# Reading a minibinder's interface with a YybH family protein

The binder covers a surface made largely of loops on a YybH family protein from Phenylobacterium sp. One stretch offers methionine, proline and valine beside an arginine. Another, rich in glycine and alanine, leads to an aspartate and a second arginine.

Target sequence: MRSEIEATLAKWVEAYGRQDPAALAALYTPDALFFGGSGGLYRGQDGARAYFSAMPTRVKPSMVFRDVTLMPLGEDAVNVAMIGAAGAEGADPRDIRFSQTHVRTPDGWRIASHHGSVG

Starting binder, a helical minibinder of 73 residues: SKEFKKAVKKMSKEEQEELMEIYADLIEEVQEQVEEAEKSGADPKVTEALKRLLKKLQNQYLDILLIKQGPDN

Predicted structure:
Amino acid sequence: MRSEIEATLAKWVEAYGRQDPAALAALYTPDALFFGGSGGLYRGQDGARAYFSAMPTRVKPSMVFRDVTLMPLGEDAVNVAMIGAAGAEGADPRDIRFSQTHVRTPDGWRIASHHGSVG
Amino acid sequence: SKEFKKAVKKMSKEEQEELMEIYADLIEEVQEQVEEAEKSGADPKVTEALKRLLKKLQNQYLDILLIKQGPDN
């Protein structure tokens, strides 16, 4: 479980740094619930893709997760909390608090619920 | 600053994108000025002022980025 969740998070970080909304969206379930911060709810892979598609082409963003904490809900679901150090070249990083639910699907683990907020 | 973030949050997504392009241009230009100041041995006070400006621009750029990716305005 832990290694599979960490692999999913590593894919998330890699896709985020490449500014690849399609790769990020593929890590979510088709009907995922997605909050990026205070504001509206994004839904599904299309919602996640729309959220991440706002990235400017000249920015090289980064995310480094720390304090990754798992709370299993059974064999096929886990709540995950972590701090993400959000960066861009030269800037002082900003901490983002993440809360996610990961679920086992036939295609592997996917994010079913996501909330990330500055703070 | 909180005032800066409030101003950015009031902008449309299109305006935020345009602002980010302006900041990327400014960062590039100030980076070149810092490099030239260091290479030429400019007055240390001038070099430090340029570095402070560069850091401020970079921090503001990250703040705009995170607001643009974050909640709808």
């Amino acid at each position: 479980m832990r290694s599979e969740i960490e692999a999913t998070l590593a894919k998330w970080v890699e896709a985020y740094g490449r500014q690849d909304p399609a790769a990020l969206a593929a890590l979510y379930t088709p009907d995922a619930l997605f909050f990026g911060g205070s504001g509206g709810l994004y839904r599904g892979q299309d919602g996640a893709r729309a959220y991440f598609s706002a990235m400017p082409t000249r920015v090289k963003p980064s995310m480094v997760f720390r304090d990754v904490t798992l709370m299993p809900l059974g064999e096929d679901a886990v709540n995950v909390a972590m701090i993400g150090a959000a960066g861009a070249e030269g800037a002082d990083p900003r901490d983002i608090r993440f809360s996610q639910t990961h679920v086992r699907t036939p295609d592997g683990w996917r994010i079913a619920s996501h909330h990330g907020s500055v703070g | 600053s909180k005032e800066f973030k409030k101003a950015v949050k009031k902008m449309s997504k299109e305006e935020q994108e345009e602002l980010m392009e302006i900041y990327a241009d400014l960062i590039e230009e100030v980076q070149e000025q810092v490099e030239e100041a260091e290479k030429s041995g400019a007055d240390p006070k001038v070099t430090e002022a340029l570095k402070r400006l560069l850091k401020k621009l970079q921090n503001q750029y990250l703040d705009i980025l995170l607001i643009k990716q974050g909640p709808d305005n």

Every structure and effect on binding described here is computed, not measured.

## 1. Tyr61Thr and Asp72Leu

In the starting binder, Tyr61 on helix 3 rests against target Val59, while Asp72 in the tail grazes target Gly39 and Tyr42. Does the design with Tyr61Thr and Asp72Leu bind worse?

Prediction: No, it binds better and becomes the current lead. Thr61 still meets Val59, and Leu72 settles against target Val118. Trading a loosely placed charge for a nonpolar contact may explain the gain, though neither substitution is tested alone.

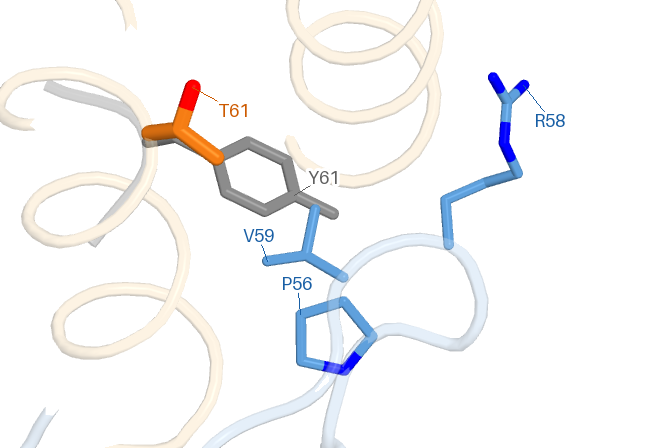
Tyr61Thr, with the old side chain in gray, the new one in orange, and target Pro56, Arg58 and Val59 in blue. Throughout, dashed lines are the polar contacts of just the one model drawn; the text counts only contacts that most of the models share.

## 2. Lys68Tyr

Binder Lys68, late in helix 3, hydrogen-bonds to the backbone of target Ala54. Is the binder improved by Lys68Tyr?

Prediction: It appears not; binding is about the same, and the lead stands. Tyrosine also bonds to that backbone and leans on Ala54, but losses elsewhere, including binder Leu65's contact with target Pro61, may offset the added packing.

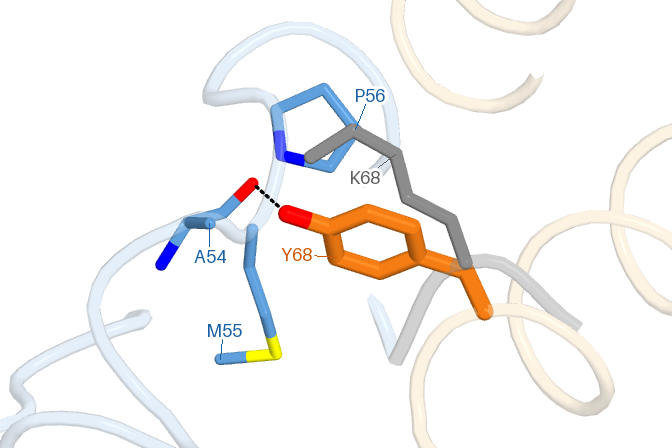
Lys68Tyr beside target Ala54, Met55 and Pro56.

## 3. Glu28Ile

In the current lead, Glu28 on helix 2 only brushes target Arg58. Would Glu28Ile improve, impair or maintain binding?

Prediction: It likely maintains binding, and the lead is unchanged. Isoleucine makes equally faint contact with Arg58, suggesting that this peripheral position contributes little, charged or not.

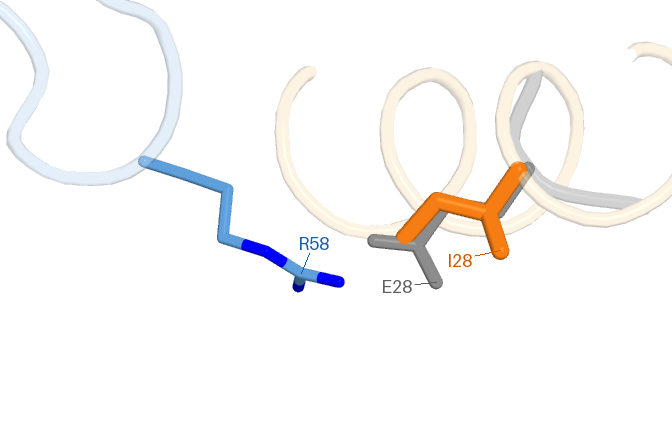
Glu28Ile with target Arg58.

## 4. Glu17Leu and Glu21Phe

On binder helix 2, Glu17 hydrogen-bonds to target Thr57 and Glu21 lies against target Arg58. Is binding worse with Glu17Leu and Glu21Phe?

Prediction: Yes, worse, so both glutamates stay. Leu17 now meets target Ala54 and Met55, and Phe21 meets target Pro56. These nonpolar contacts apparently fail to repay the loss of a hydrogen bond and of an acidic neighbor for Arg58.

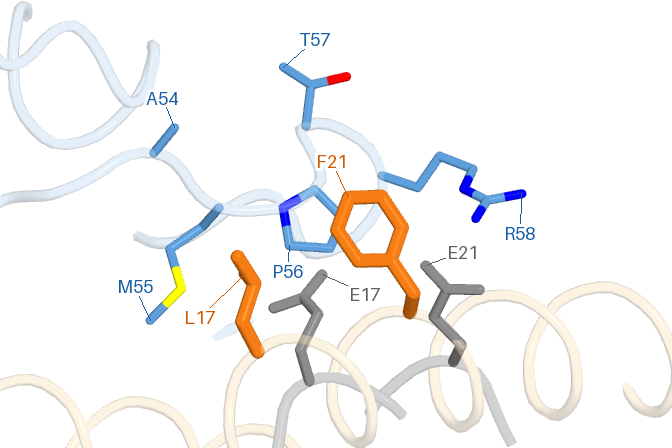
Glu17Leu and Glu21Phe along target Ala54 through Arg58.

## 5. Met20Trp and Gly70Leu

Binder Met20 on helix 2 sits against target Pro56 and Val59. Gly70, in the binder's tail, skims target Gly36 through Ser38 and Tyr51. Do Met20Trp and Gly70Leu improve the binder?

Prediction: It appears not; binding worsens, and both are dropped. Trp20 adds contact with target Arg58, but the binder shifts and its Glu21 and Ala24 lose their packing there. Leu70 only grazes Ser38. Extra bulk at either position may disturb the fit.

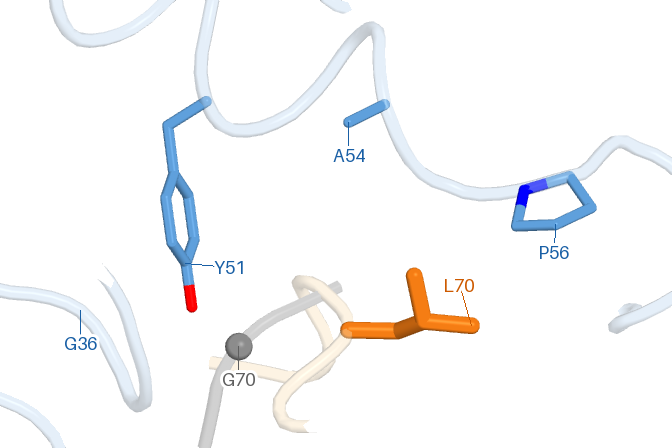
Gly70Leu near target Gly36, Tyr51, Ala54 and Pro56.

## 6. Lys55Pro and Gln69Tyr

On binder helix 3, Lys55 forms a salt bridge with target Asp92 and a hydrogen bond to the backbone of target Gly90. Binder Gln69 hydrogen-bonds to target Tyr16 and touches Tyr51 and Met55. Would you expect Lys55Pro and Gln69Tyr to improve, impair or maintain binding?

Prediction: They likely impair it severely and are not kept. Pro55 loses the lysine's polar interactions, Tyr69 lies against target Ala54, Met55 and Pro56, and the binder moves. Proline may also distort the helix, though its effect cannot be separated from the tyrosine's.

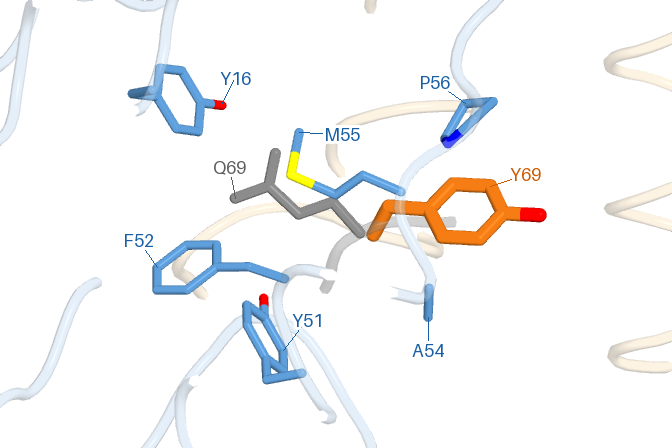
Gln69Tyr among target Tyr16, Tyr51, Phe52, Ala54, Met55 and Pro56.

## 7. Leu65Lys and Lys68Trp

Binder Leu65 on helix 3 covers target Pro56, Val59 and Pro61, while binder Lys68 bonds to the backbone of target Ala54. Is the design with Leu65Lys and Lys68Trp worse than the current lead?

Prediction: Yes, worse, and the lead holds. Lys65 retains only Val59. Trp68 spreads over target Ala54 through Pro56 without the hydrogen bond, and the binder shifts. Placing a charge on a nonpolar patch is one plausible cost, and losing that bond is another.

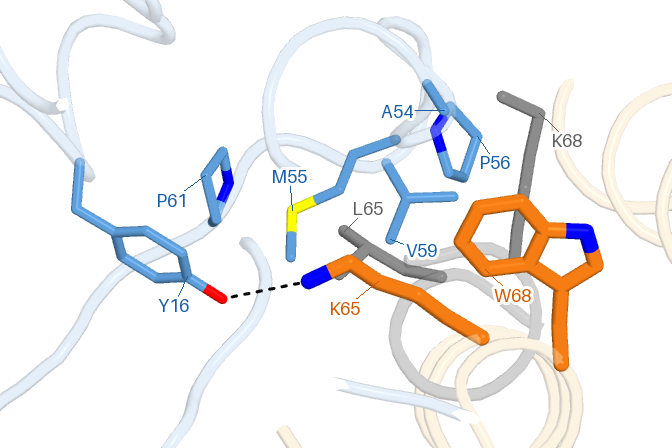
Leu65Lys and Lys68Trp with target Tyr16, Ala54, Met55, Pro56, Val59 and Pro61.

## 8. Leu62Tyr

Binder Leu62 on helix 3 nestles among target Ala86, Gly87, Ala88, Ala91, Pro93 and Arg94. Is the binder improved by Leu62Tyr?

Prediction: It appears not; binding becomes far worse, so leucine stays. Tyrosine gains a hydrogen bond to the Ala86 backbone, but the binder is displaced, losing contacts with target Val59 and Pro61. The ring is probably too large for this hollow.

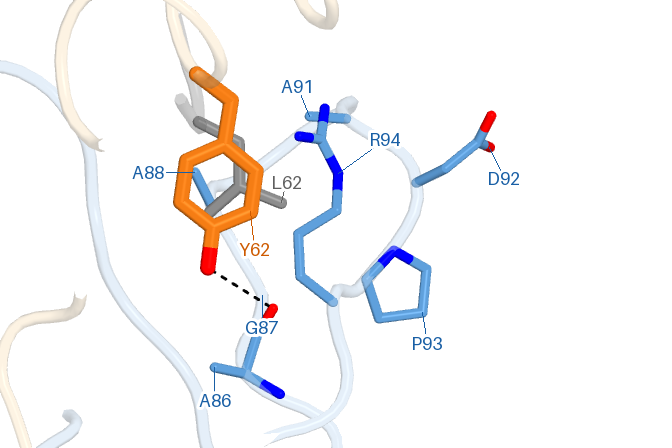
Leu62Tyr with target Ala86 through Ala88 and Ala91 through Arg94.

## 9. Asp63Glu

Binder Asp63 on helix 3 forms a salt bridge with target Arg94. Does Asp63Glu strengthen, weaken or preserve binding?

Prediction: It likely weakens binding and is discarded. The salt bridge survives, but binder Leu65 loses its packing against target Val59, as does binder Gln69 against target Tyr16. The longer side chain may subtly alter how the helix sits.

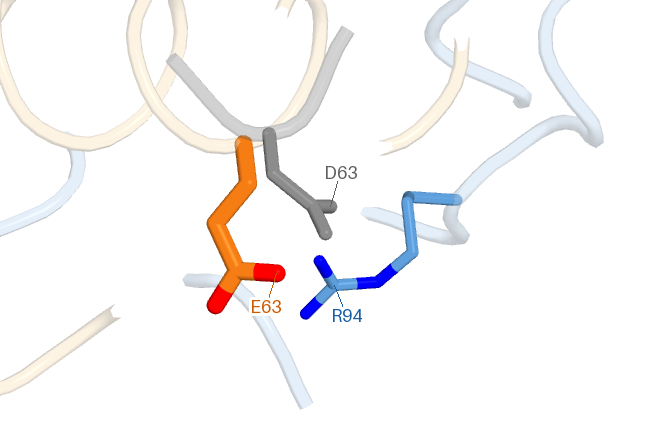
Asp63Glu with target Arg94.

## 10. Gln69Met

Binder Gln69, at the end of helix 3, hydrogen-bonds to target Tyr16 and lies against Tyr16, Tyr51 and Met55. Does the Gln69Met design bind worse than the current lead?

Prediction: No, it binds better and takes the lead. Met69 contacts target Tyr51, Ala54 and Met55, and its backbone hydrogen-bonds to Tyr51. Binder Gly70 also gains a backbone-to-backbone bond with target Ser38. A flexible nonpolar side chain seems to suit these surroundings enough to outweigh the lost Tyr16 bond.

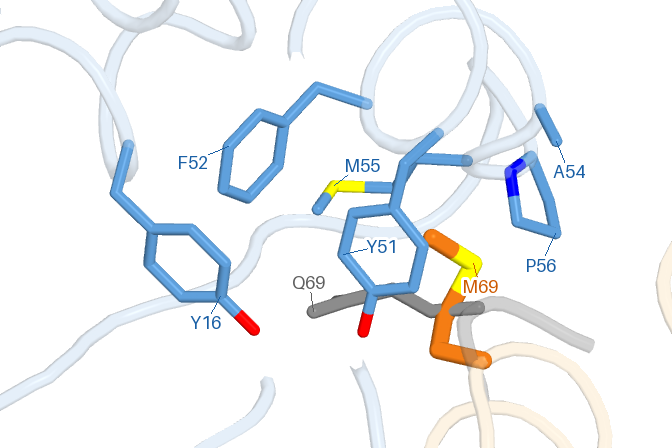
Gln69Met among target Tyr16, Tyr51, Phe52, Ala54, Met55 and Pro56.

## 11. Ala24Phe and Leu65Met

In the current lead, Ala24 on helix 2 touches target Arg58, and Leu65 touches target Val59. Do Ala24Phe and Leu65Met make a better binder?

Prediction: It appears not; little changes, and neither is kept. Phe24 reaches target Pro56, Arg58 and Val59, while Met65 reaches target Met55, Pro56 and Val59. Binder Leu62, however, loses target Ala86 and Pro93, so gains on one stretch may cancel losses on the other.

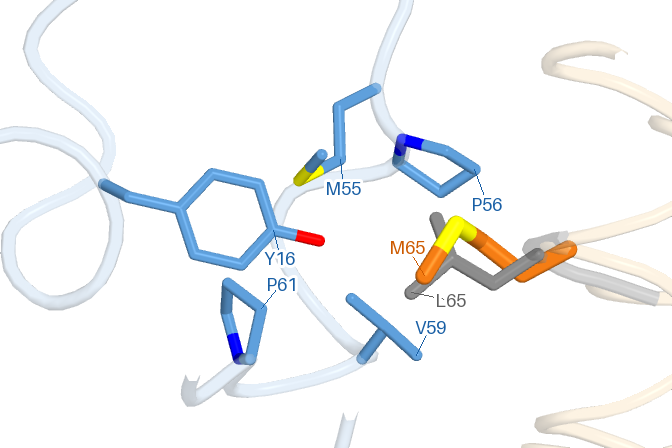
Leu65Met with target Tyr16, Met55, Pro56, Val59 and Pro61.

## 12. Gln58Trp and Asn59Ile

On binder helix 3, Gln58 rests on target Gly90 and Ala91, and Asn59 hydrogen-bonds to both the backbone and side chain of target Asp92. Will Gln58Trp and Asn59Ile improve, impair or maintain binding?

Prediction: They likely impair it greatly, and the lead stands. Trp58 covers target Ala88 through Ala91, but Ile59 scarcely reaches Ala91, and binder Lys55 loses its bonds to Gly90 and Asp92. Dismantling this polar network is the probable cost.

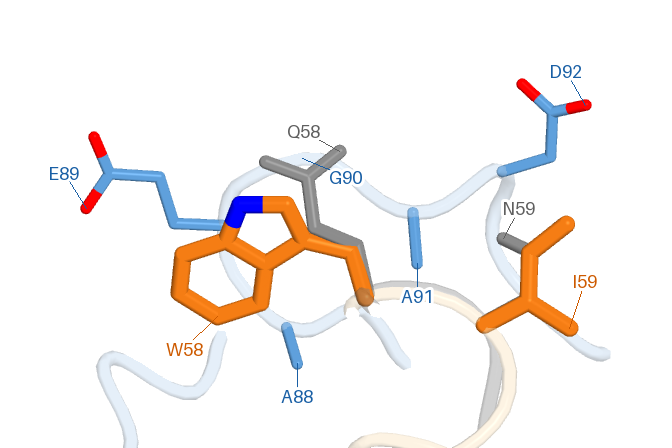
Gln58Trp and Asn59Ile along target Ala88 through Asp92.

## 13. Glu17Arg and Gln58Ile

Binder Glu17 now only skims target Ala54 and Pro56, while binder Gln58 lies on target Gly90 and Ala91. Is binding worse with Glu17Arg and Gln58Ile?

Prediction: Yes, worse, and both are set aside. Arg17 finds no lasting partner, and Ile58 keeps the glutamine's neighbors. Binder Leu62 loses target Ala88 and Pro93, which may matter, but the contacts give no clear explanation.

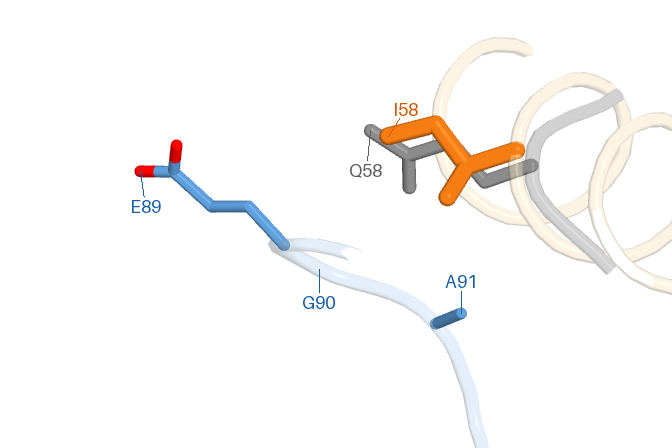
Gln58Ile beside target Glu89, Gly90 and Ala91.

## 14. Asn73Leu

Asn73, the binder's C-terminal residue, lightly touches target Ser38. Is the binder improved by Asn73Leu?

Prediction: It appears not; binding worsens, so asparagine stays. The Leu73 backbone hydrogen-bonds to target His114, but binder Gly70 loses its bond to Ser38, and binder Pro71 leaves target Gly36 and Ile96. The tail seems to rearrange at a net cost.

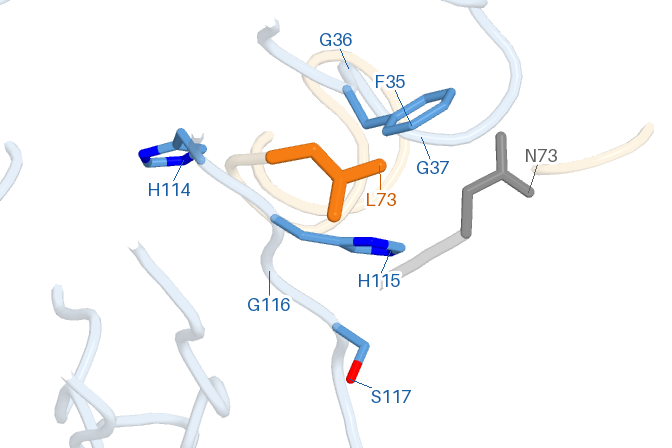
Asn73Leu, with the old binder overlaid on the new pose, near target Phe35 through Gly37 and His114 through Ser117.

## 15. Thr61Tyr and Leu65Phe

On helix 3 of the current lead, Thr61 hardly reaches target Val59, while Leu65 sits against it. Would Thr61Tyr and Leu65Phe improve, impair or maintain binding?

Prediction: They likely improve it, and this design becomes the current lead. The restored Tyr61 meets Val59, and Phe65 spans target Met55, Pro56, Val59 and Pro61. The rings probably cover this nonpolar patch more fully, although their separate contributions are unknown.

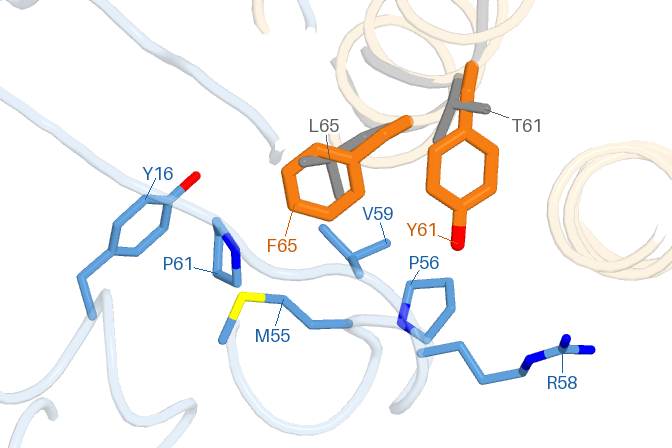
Thr61Tyr and Leu65Phe with target Tyr16, Met55, Pro56, Arg58, Val59 and Pro61.

## 16. Glu21Met and Asp25Thr

Glu21 and Asp25 on binder helix 2 both form salt bridges with target Arg58. Does the design with Glu21Met and Asp25Thr bind worse than the current lead?

Prediction: Yes, worse, so both acids remain. Met21 and Thr25 make only glancing contact with Arg58. Removing these charge partners of the arginine is the likely cause.

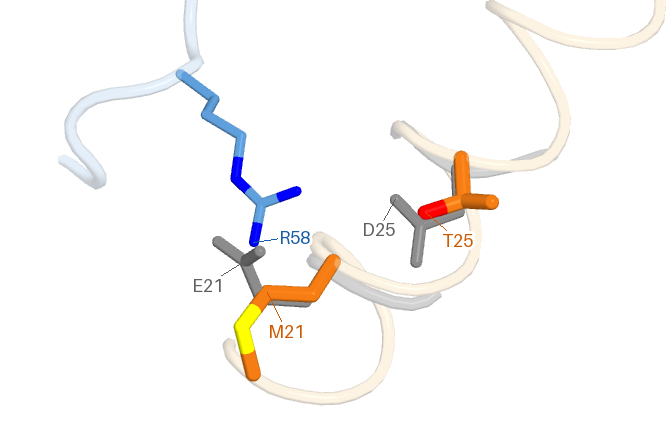
Glu21Met and Asp25Thr with target Arg58.

## What this target wants from a binder

Design 15 is the best overall, with a confidently modelled interface and far better predicted binding than the start. It carries Leu65Phe, Gln69Met and Asp72Leu, with position 61 back to tyrosine.

Final sequence: SKEFKKAVKKMSKEEQEELMEIYADLIEEVQEQVEEAEKSGADPKVTEALKRLLKKLQNQYLDIFLIKMGPLN

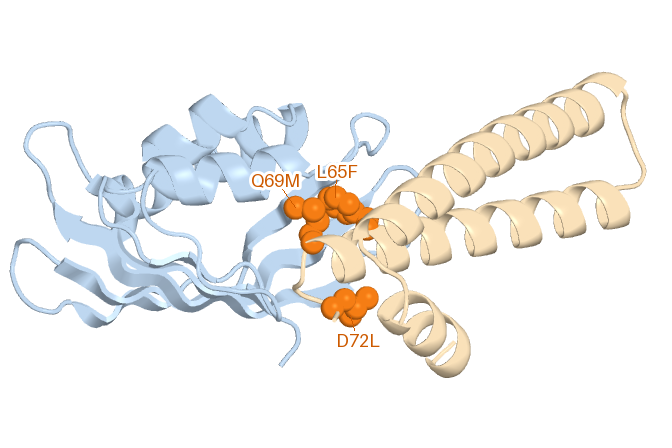
The final complex, with the target in pale blue, the binder in pale orange and side chains that differ from the start as orange spheres.

The predictions favor a binder whose helix 3 carries most of the interface. Its nonpolar side chains are leucine at 62, beside target Gly87 and Ala91, flexible methionine at 69, beside target Tyr51, and aromatic rings at 61 and 65, over the patch around target Val59. In the tail, they favor leucine at 72 against target Val118, with Gly70 and Asn73 left in place. Of the gains, only Gln69Met is isolated as a single substitution.

The favored polar contacts are binder Lys55 and Asn59 with target Asp92, the short binder Asp63 with target Arg94, and acids at binder positions 21 and 25 with target Arg58. Binder Gln58 is best left against target Gly90 and Ala91.

The predictions disfavor tyrosine at binder position 62, glutamate at 63 and leucine at 73. Paired substitutions also caution against proline at 55, a charge at 65, added bulk at 20 or 70, and exchanging the polar partners of target Arg58 and Asp92 for nonpolar ones. In these models, a new contact tends to help only when the rest of the interface stays seated.